Nanobody variants against a Vibrio cystatin domain-containing protein

The site on this Vibrio cystatin domain-containing protein posed a problem of mixed chemistry. It spanned a helix, a strand and nearby loops, with charged side chains interspersed among greasy ones. A binder covering such a surface has to repay the cost of stripping water from each polar group it buries.

Target: MKKLLAVAALATLSLAGCATQSEPKQATSPICQNKMLAGGWQVAEMTPEVEKAVATLMDRMNTASPLKQVNEVRSQVVNGTNYAIEIELENGEIWHAIVYRNIRGDYMIDSVAKQGKLCS

Starting nanobody: QVQLQESGGGLVQAGGSLRLSCAASGFTSIFARDGWYRQAPGKEREFVAWIGLYDRTKYADSVKGRFTISRDNAKNTVYLQMNSLKPEDTAVYYCARRIPNYGYSETYWGQGTQVTVSS

Computed backbone of the complex, before any changes:
């Protein structure tokens, strides 16, 4: 029922052309805002914990290219810490991802690393 | 601060072997890329070998199969085993440690050790 109605709605939407206006919106990601609020994102210092977060990302990328530099890390205190990471590889590729460190010090990455800058 | 001190250079006949050591002290990183570079008189400094994350290595084509880079993390020391030496390997050999940071990498250099290969 719902899926059949969605197919009919899609056909109606294609015929209705002008009913939906989408303005291009460049939403500023909360990660990229420079606000010092509780639970907010902030620039992280280069610490052994940050290095391990970067290593977690590198391991999941399974790339042969060495790390050239870390471009940016931002952290968010949750129950543990989220690290939003941007790296540059020696092959010129720029990648970003979020790595989570729980309160026990286990590192996890659930999403696929994405090519490109974290903030633009 | 990072300090690097090379040792093990000297005079050796062609076909011989030398082992260079680079003792490091001070700051390091799990992303440190340690390497050897060399400079012959009148030439630019050139890459020889590096060892990086997970002990991955790279070699200049001119030394592949003859030179082996390794490291001992407990001693904070990097080695270059040089076999089948040729007169063209004559140079000052420099140890370098490259550490990535935000928006750049910093490279620290040793003072160099002379290797001379006689024919």
């Amino acid at each position: 029922m719902k899926k059949l109605l969605a197919v009919a709605a899609l056909a109606t939407l294609s015929l209705a052309g002008c009913a939906t206006q989408s303005e291009p919106k460049q939403a500023t990601s909360p990660i990229c805002q420079n606000k010092m609020l509780a639970g907010g994102w902030q620039v992280a210092e280069m610490t052994p914990e940050v290095e391990k977060a970067v290593a977690t990302l590198m391991d999941r990328m399974n790339t042969a290219s060495p790390l050239k530099q870390v471009n940016e890390v931002r952290s968010q205190v949750v129950n543990g810490t989220n690290y939003a990471i941007e790296i540059e590889l020696e092959n010129g590729e720029i990648w970003h991802a979020i790595v989570y460190r729980n309160i026990r010090g286990d590192y996890m990455i659930d999403s696929v690393a994405k090519q490109g800058k974290l903030c633009s | 601060q990072v300090q690097l001190q090379e040792s093990g250079g000297g005079l050796v006949q062609a076909g011989g072997s030398l082992r260079l050591s680079c003792a490091a002290s001070g700051f390091t990183s799990i992303f440190a890329r340690d390497g050897w570079y060399r400079q012959a008189p009148g030439k630019e400094r050139e890459f020889v070998a590096w060892i990086g994350l997970y002990d991955r290595t790279k070699y200049a084509d001119s030394v592949k199969g003859r030179f082996t880079i390794s490291r001992d993390n407990a001693k904070n020391t990097v080695y270059l085993q040089m076999n089948s030496l040729k007169p063209e390997d004559t140079a000052v050999y420099y140890c370098a440690r490259r550490i990535p940071n935000y928006g750049y990498s910093e490279t620290y250099w040793g003072q160099g050790t002379q290797v001379t290969v006689s024919s």

All structures and binding outcomes here were computed, and none was measured. Numbering is sequential along each chain and follows no antibody scheme. Every edit was in the binder, and each candidate was built from and compared with the current lead, initially the starting nanobody.

1. Applied to this binder, S105->Y was predicted to be highly detrimental to binding. The CDR3 serine had hydrogen-bonded to the backbone of target K68. With tyrosine there was no reliable pose, so crowding by the ring is only a guess.

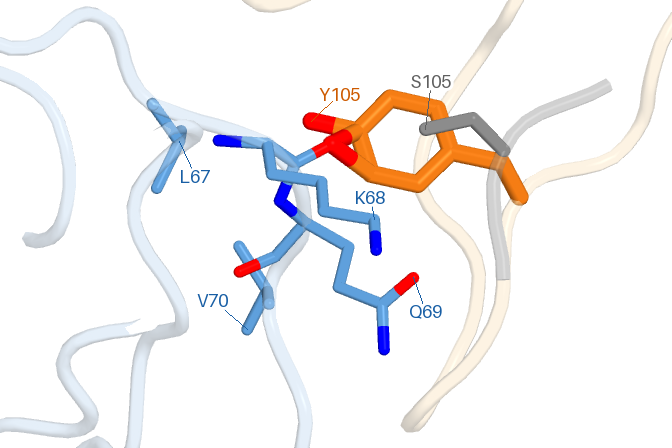
S105->Y near target L67, K68, Q69 and V70, with the old side chain gray, the new one orange and target residues blue. Here and below, any dashes link polar atoms that lie close in one sampled model; the description keeps to bonds found in a majority of the models.

2. Quick pass on Y102->L: it seemed to help predicted binding. In CDR3, leucine kept the packing against target E45, M46, V70 and E72, giving up V73 and a hydrogen bond to the A44 backbone. Binder P100 also reached target K68, so the smaller side chain may have let the loop settle better. This became the current lead.

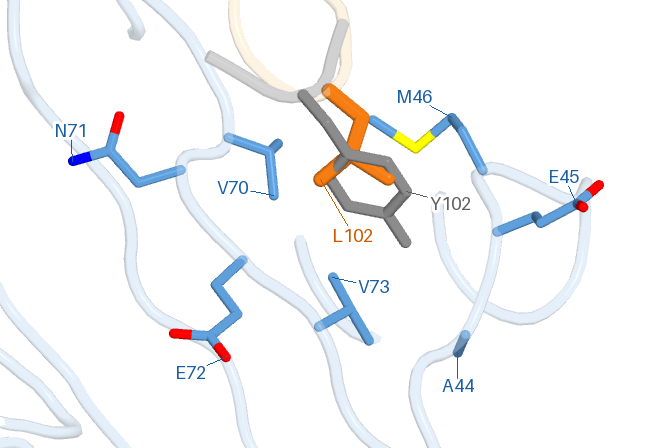
Y102->L beside target E45, M46, V70 and E72.

3. With L102->F introduced, binding was expected to weaken. The ring recovered target V73, but binder P100 lost target K68. Both aromatics therefore trailed leucine, suggesting that shape mattered more than reach, and leucine stayed.

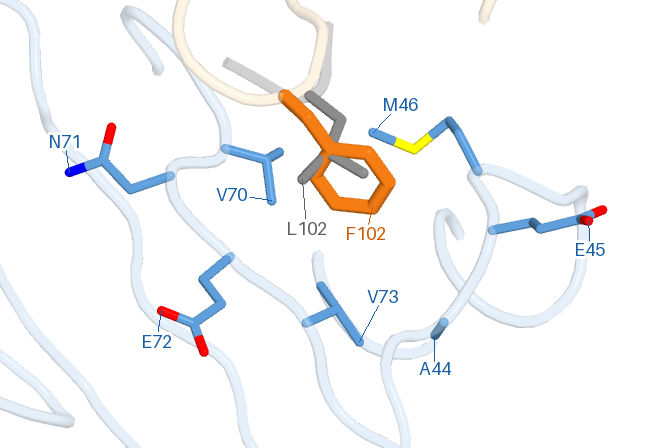
L102->F beside target M46, V70, E72 and V73.

4. My read on F31->E/N101->Y: a large predicted loss in affinity, with no dependable pose. F31 in CDR1 had nestled against target E51, V54, A55 and L67, while N101 in CDR3 paired backbones with target V70. A carboxylate would plausibly suffer in that greasy patch beside another acid, but neither edit was isolated. Both were dropped.

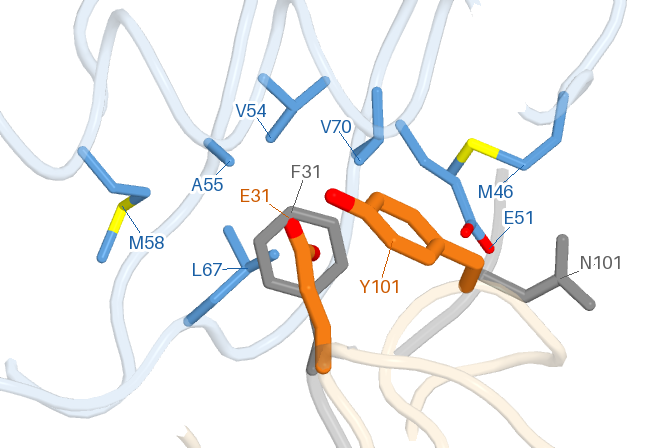
F31->E/N101->Y laid onto the earlier design's pose, near target E51, V54, L67 and V70.

5. The binder received L53->F/S105->D, and the computed outcome was a steep decline. L53 in CDR2 had only grazed target M58, and S105 now just brushed target K68 and Q69. Such light contacts did not explain why the candidate could not be placed reliably, and the current lead stood.

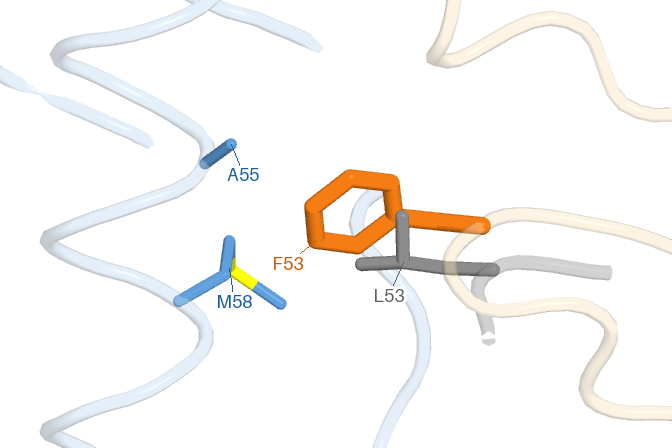
L53->F beside target A55 and M58.

6. Y54->F was predicted to be beneficial for binding. The CDR2 tyrosine had rested on target D59, whereas phenylalanine also reached A55 and M58 on the helix, and binder R33 added packing against target E90. Broader nonpolar contact may have helped in this background. The edit was carried forward.

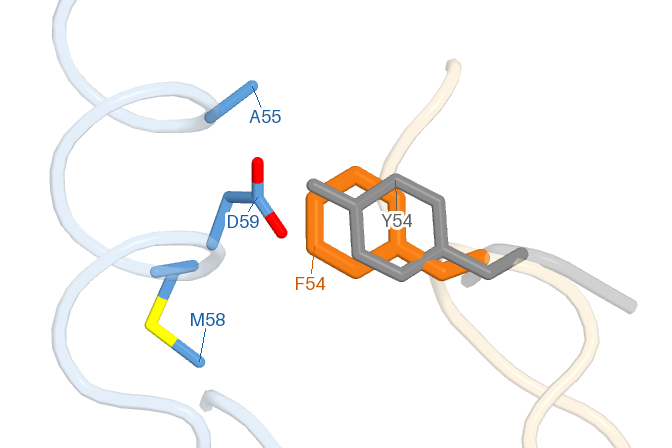
Y54->F against target A55, M58 and D59.

7. Quick pass on G103->P: it seemed to hurt modelled binding badly. This CDR3 glycine had used its backbone to hydrogen-bond with target Q69 and V70. Proline lacks an amide hydrogen and restricts the backbone, which may be why no credible pose emerged. Glycine stayed.

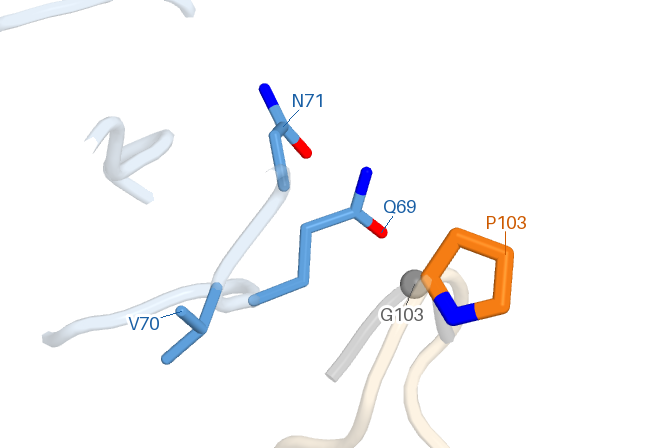
G103->P beside target Q69, V70 and N71.

8. With F31->L/N101->L introduced, binding was expected to improve. L31 touched the same target residues as phenylalanine, and L101 kept the backbone bond to target V70. Binder S29 and R33 gained hydrogen bonds to target E51 and the L67 backbone, respectively, and binder I30 reached target K52, although binder L102 lost target E45 and M46. Neither edit could be credited alone, and both entered the current lead.

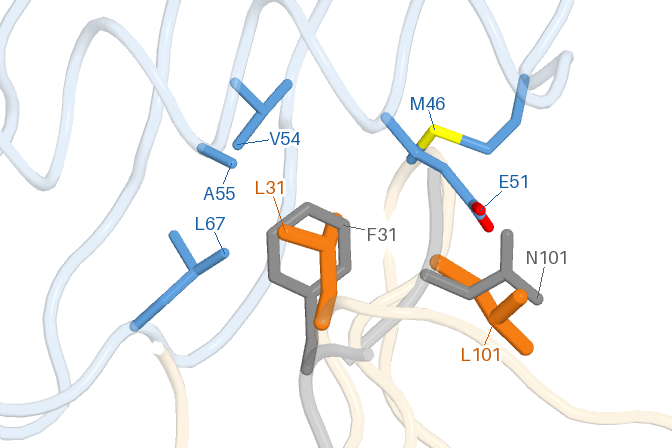
F31->L/N101->L near target M46, E51, V54, A55 and L67.

9. My read on R33->M/R98->D: a large loss in computed affinity, without a trustworthy pose. R33 in CDR1 and R98 in CDR3 had both formed salt bridges with target E90, and R33 had also engaged target P66 and L67. Removing both positive charges and adding an acid probably made E90 a hostile neighbour. The pair was discarded.

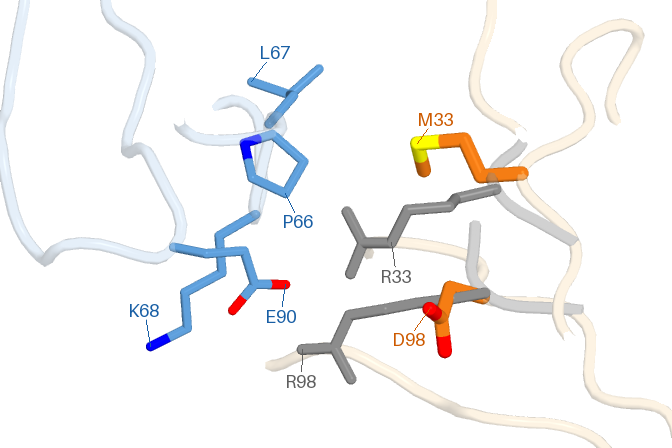
R33->M/R98->D laid onto the earlier design's pose, near target P66, L67, K68 and E90.

10. The edit was S105->W, and the predicted outcome was a decline. Tryptophan packed against target K68 and bonded to its backbone, but binder R33 lost packing on target P66 and E90, and binder R98 lost its salt bridge. The bulk apparently bought local contact by disturbing its neighbours, so serine stayed.

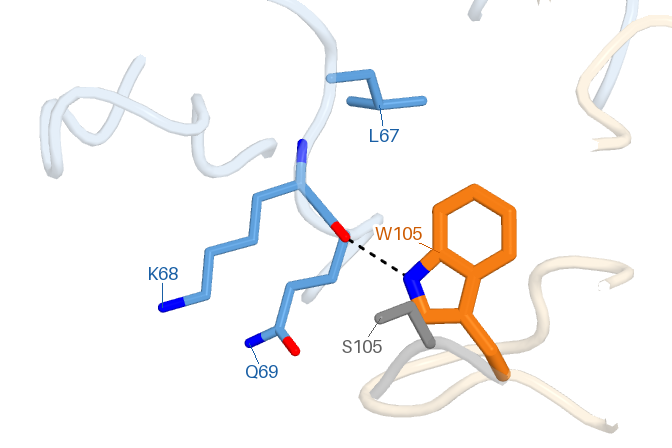
S105->W beside target L67, K68 and Q69.

11. Applied to the current lead, L31->K/R56->K was predicted to be strongly detrimental, and no convincing pose remained. L31 had sat against the target helix and L67, while R56 in CDR2 only skimmed target D59. Burying a charge at 31 was the likelier culprit, though it was not tested alone. Neither edit was kept.

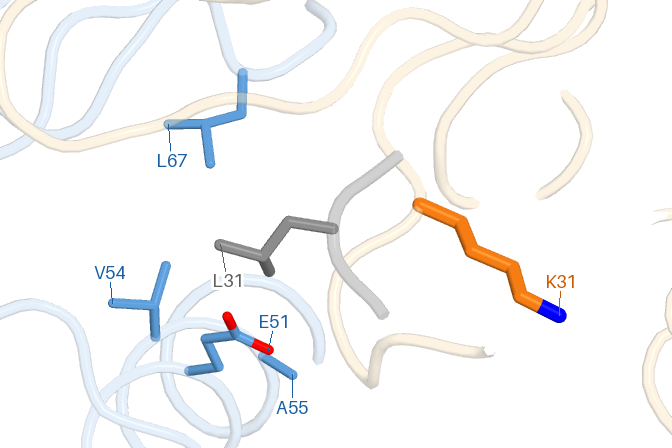
L31->K among target E51, V54, A55 and L67.

12. Quick pass on I30->V/S105->M: it seemed to hurt predicted binding. The shorter valine in CDR1 held target E51 but lost K52. Methionine leaned on target K68, while binder G103 lost its bond to target Q69. Either edit could have been responsible, and both were dropped.

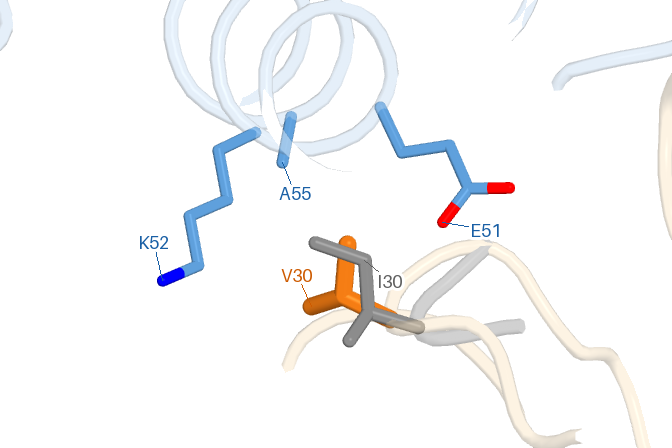
I30->V beside target E51, K52 and A55.

13. With L31->Y introduced, binding was expected to weaken sharply. Tyrosine kept leucine's packing partners and added hydrogen bonds to the backbone of target E51 and A55, yet the contacts that binder S29, I30 and R33 had gained in candidate 8 vanished. Since phenylalanine had been accommodated, I suspect the hydroxyl's extra length and polarity. Leucine stayed.

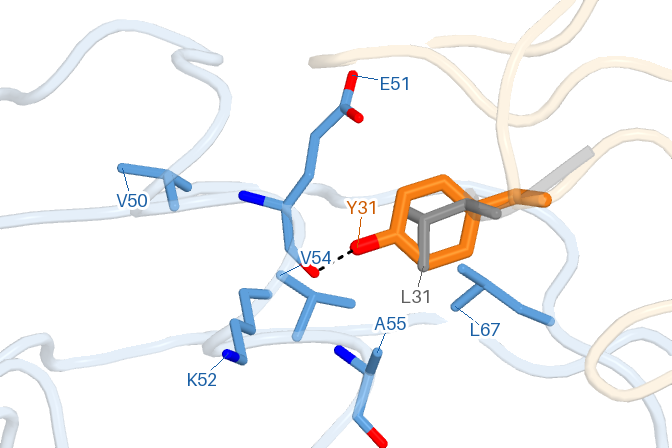
L31->Y among target E51, V54, A55 and L67.

14. My read on R98->T: probably no real difference in predicted affinity. Threonine gave up the salt bridge to target E90 and made no lasting contact of its own. Binder R33 may have been partner enough for that acid. The current lead kept R98.

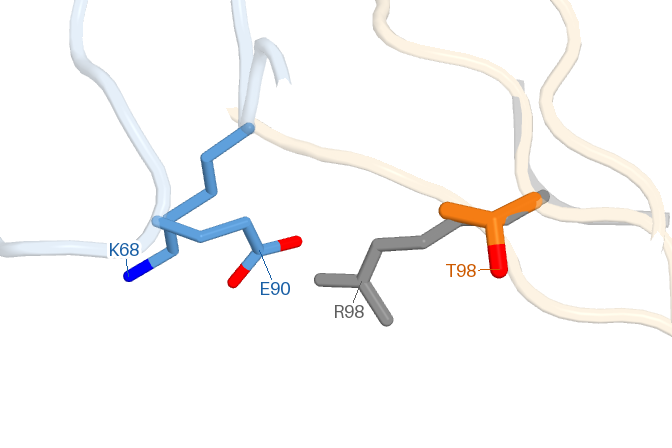
R98->T near target K68 and E90.

15. The binder received I30->H, and modelled binding declined. Histidine still packed against target E51 and K52 and added a backbone hydrogen bond to E51. Binder L102 regained target E45 and M46, but binder L53 lost target A55. These mixed changes did not clearly explain the result. Isoleucine stayed.

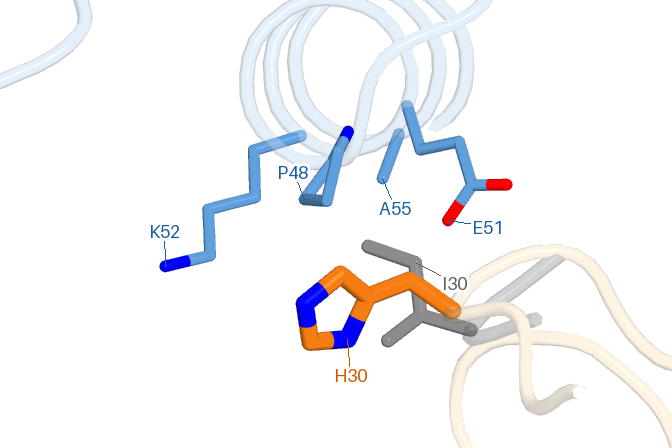
I30->H near target P48, E51, K52 and A55.

16. S29->Y/L31->Y was predicted to be very detrimental to binding. In CDR1, Y29 traded serine's hydrogen bond to target E51 for packing, and Y31 lacked leucine's contact with target A55. Binder R33 also lost its bond to target L67 and its packing on E90. Y31 had already fared poorly alone, so Y29's share was unclear. Both were rejected.

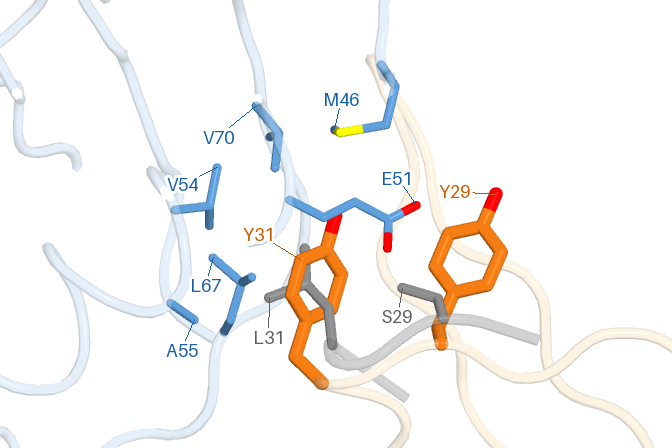
S29->Y/L31->Y near target E51, V54, A55 and L67.

17. Quick pass on P100->E: it seemed to hurt computed binding. Glutamate kept target L67 but lost K68. Although binder R98 and L102 gained contacts, L101 lost its backbone bond to target V70, and binder R33 lost packing. Proline, which was retained, may have held CDR3 in shape for strand pairing.

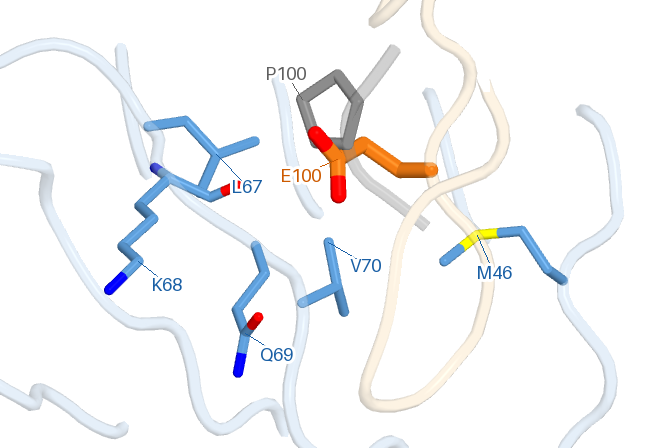
P100->E near target L67, K68, Q69 and V70.

18. With G103->Q introduced, binding was expected to stay about the same. Glutamine preserved the backbone pairing with target V70, lost the bond to Q69 and rested against N71. There was apparently room for a side chain as long as the pairing survived. The current lead was unchanged.

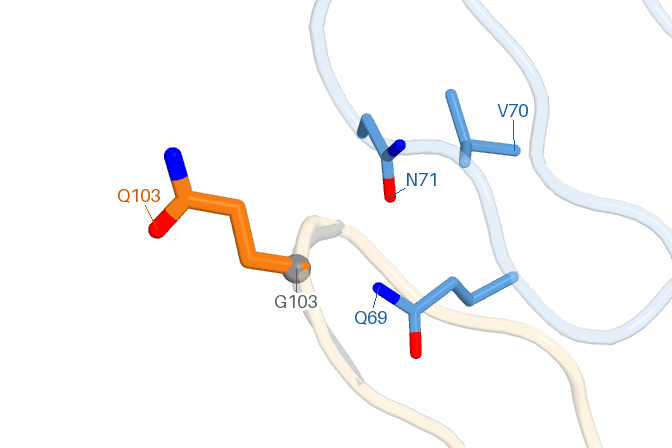
G103->Q beside target Q69, V70 and N71.

19. My read on F54->Y: probably no real difference in modelled affinity. Tyrosine kept target A55 and D59 and hydrogen-bonded to the A55 backbone, while binder P100 and L102 added contacts. Unlike the earlier tyrosine here, it reached A55, suggesting that phenylalanine's advantage depended on the surrounding sequence. Phenylalanine stayed.

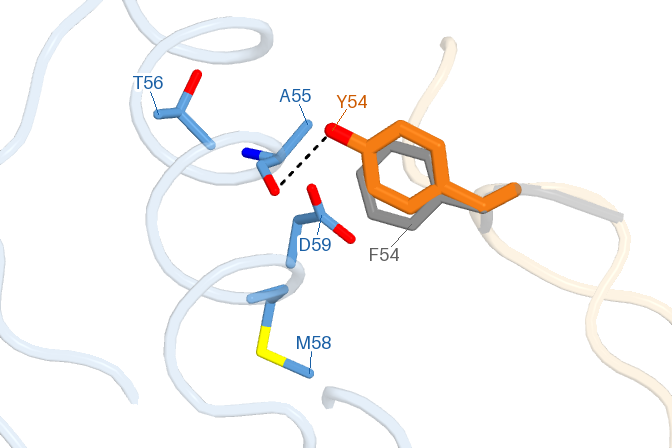
F54->Y near target A55, T56, M58 and D59.

The best design overall was candidate 8, carrying F31->L/Y54->F/N101->L/Y102->L, and it was predicted to bind far better than the starting nanobody.

Final nanobody: QVQLQESGGGLVQAGGSLRLSCAASGFTSILARDGWYRQAPGKEREFVAWIGLFDRTKYADSVKGRFTISRDNAKNTVYLQMNSLKPEDTAVYYCARRIPLLGYSETYWGQGTQVTVSS

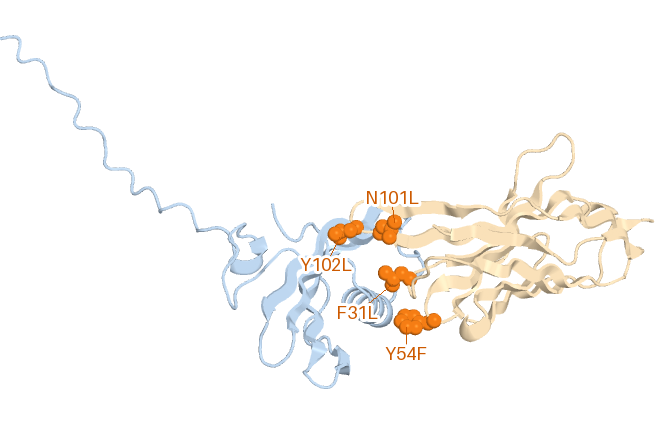
The final complex, with the target pale blue, the binder pale orange and the side chains that differ from the start as orange spheres.

Along the target helix, the predictions favored nonpolar binder side chains: isoleucine at 30, leucine at 31 against target V54, A55 and L67, and an aromatic ring at 54 over target A55 and D59. Along the strand, they favored backbone pairing from binder 101 and 103 to target V70, with proline at 100 and leucine ahead of an aromatic at 102. Target E90 appeared to want a positive partner, which binder R33 supplied even when R98 was replaced.

The predictions argued against tyrosine at binder 31, proline at 103 and large aromatics in place of the small serine at 105. Charge at 31 and replacing both arginines facing target E90 also looked harmful, though that evidence came only from paired edits. Extra contacts at an edited residue often failed to help when contacts elsewhere were lost.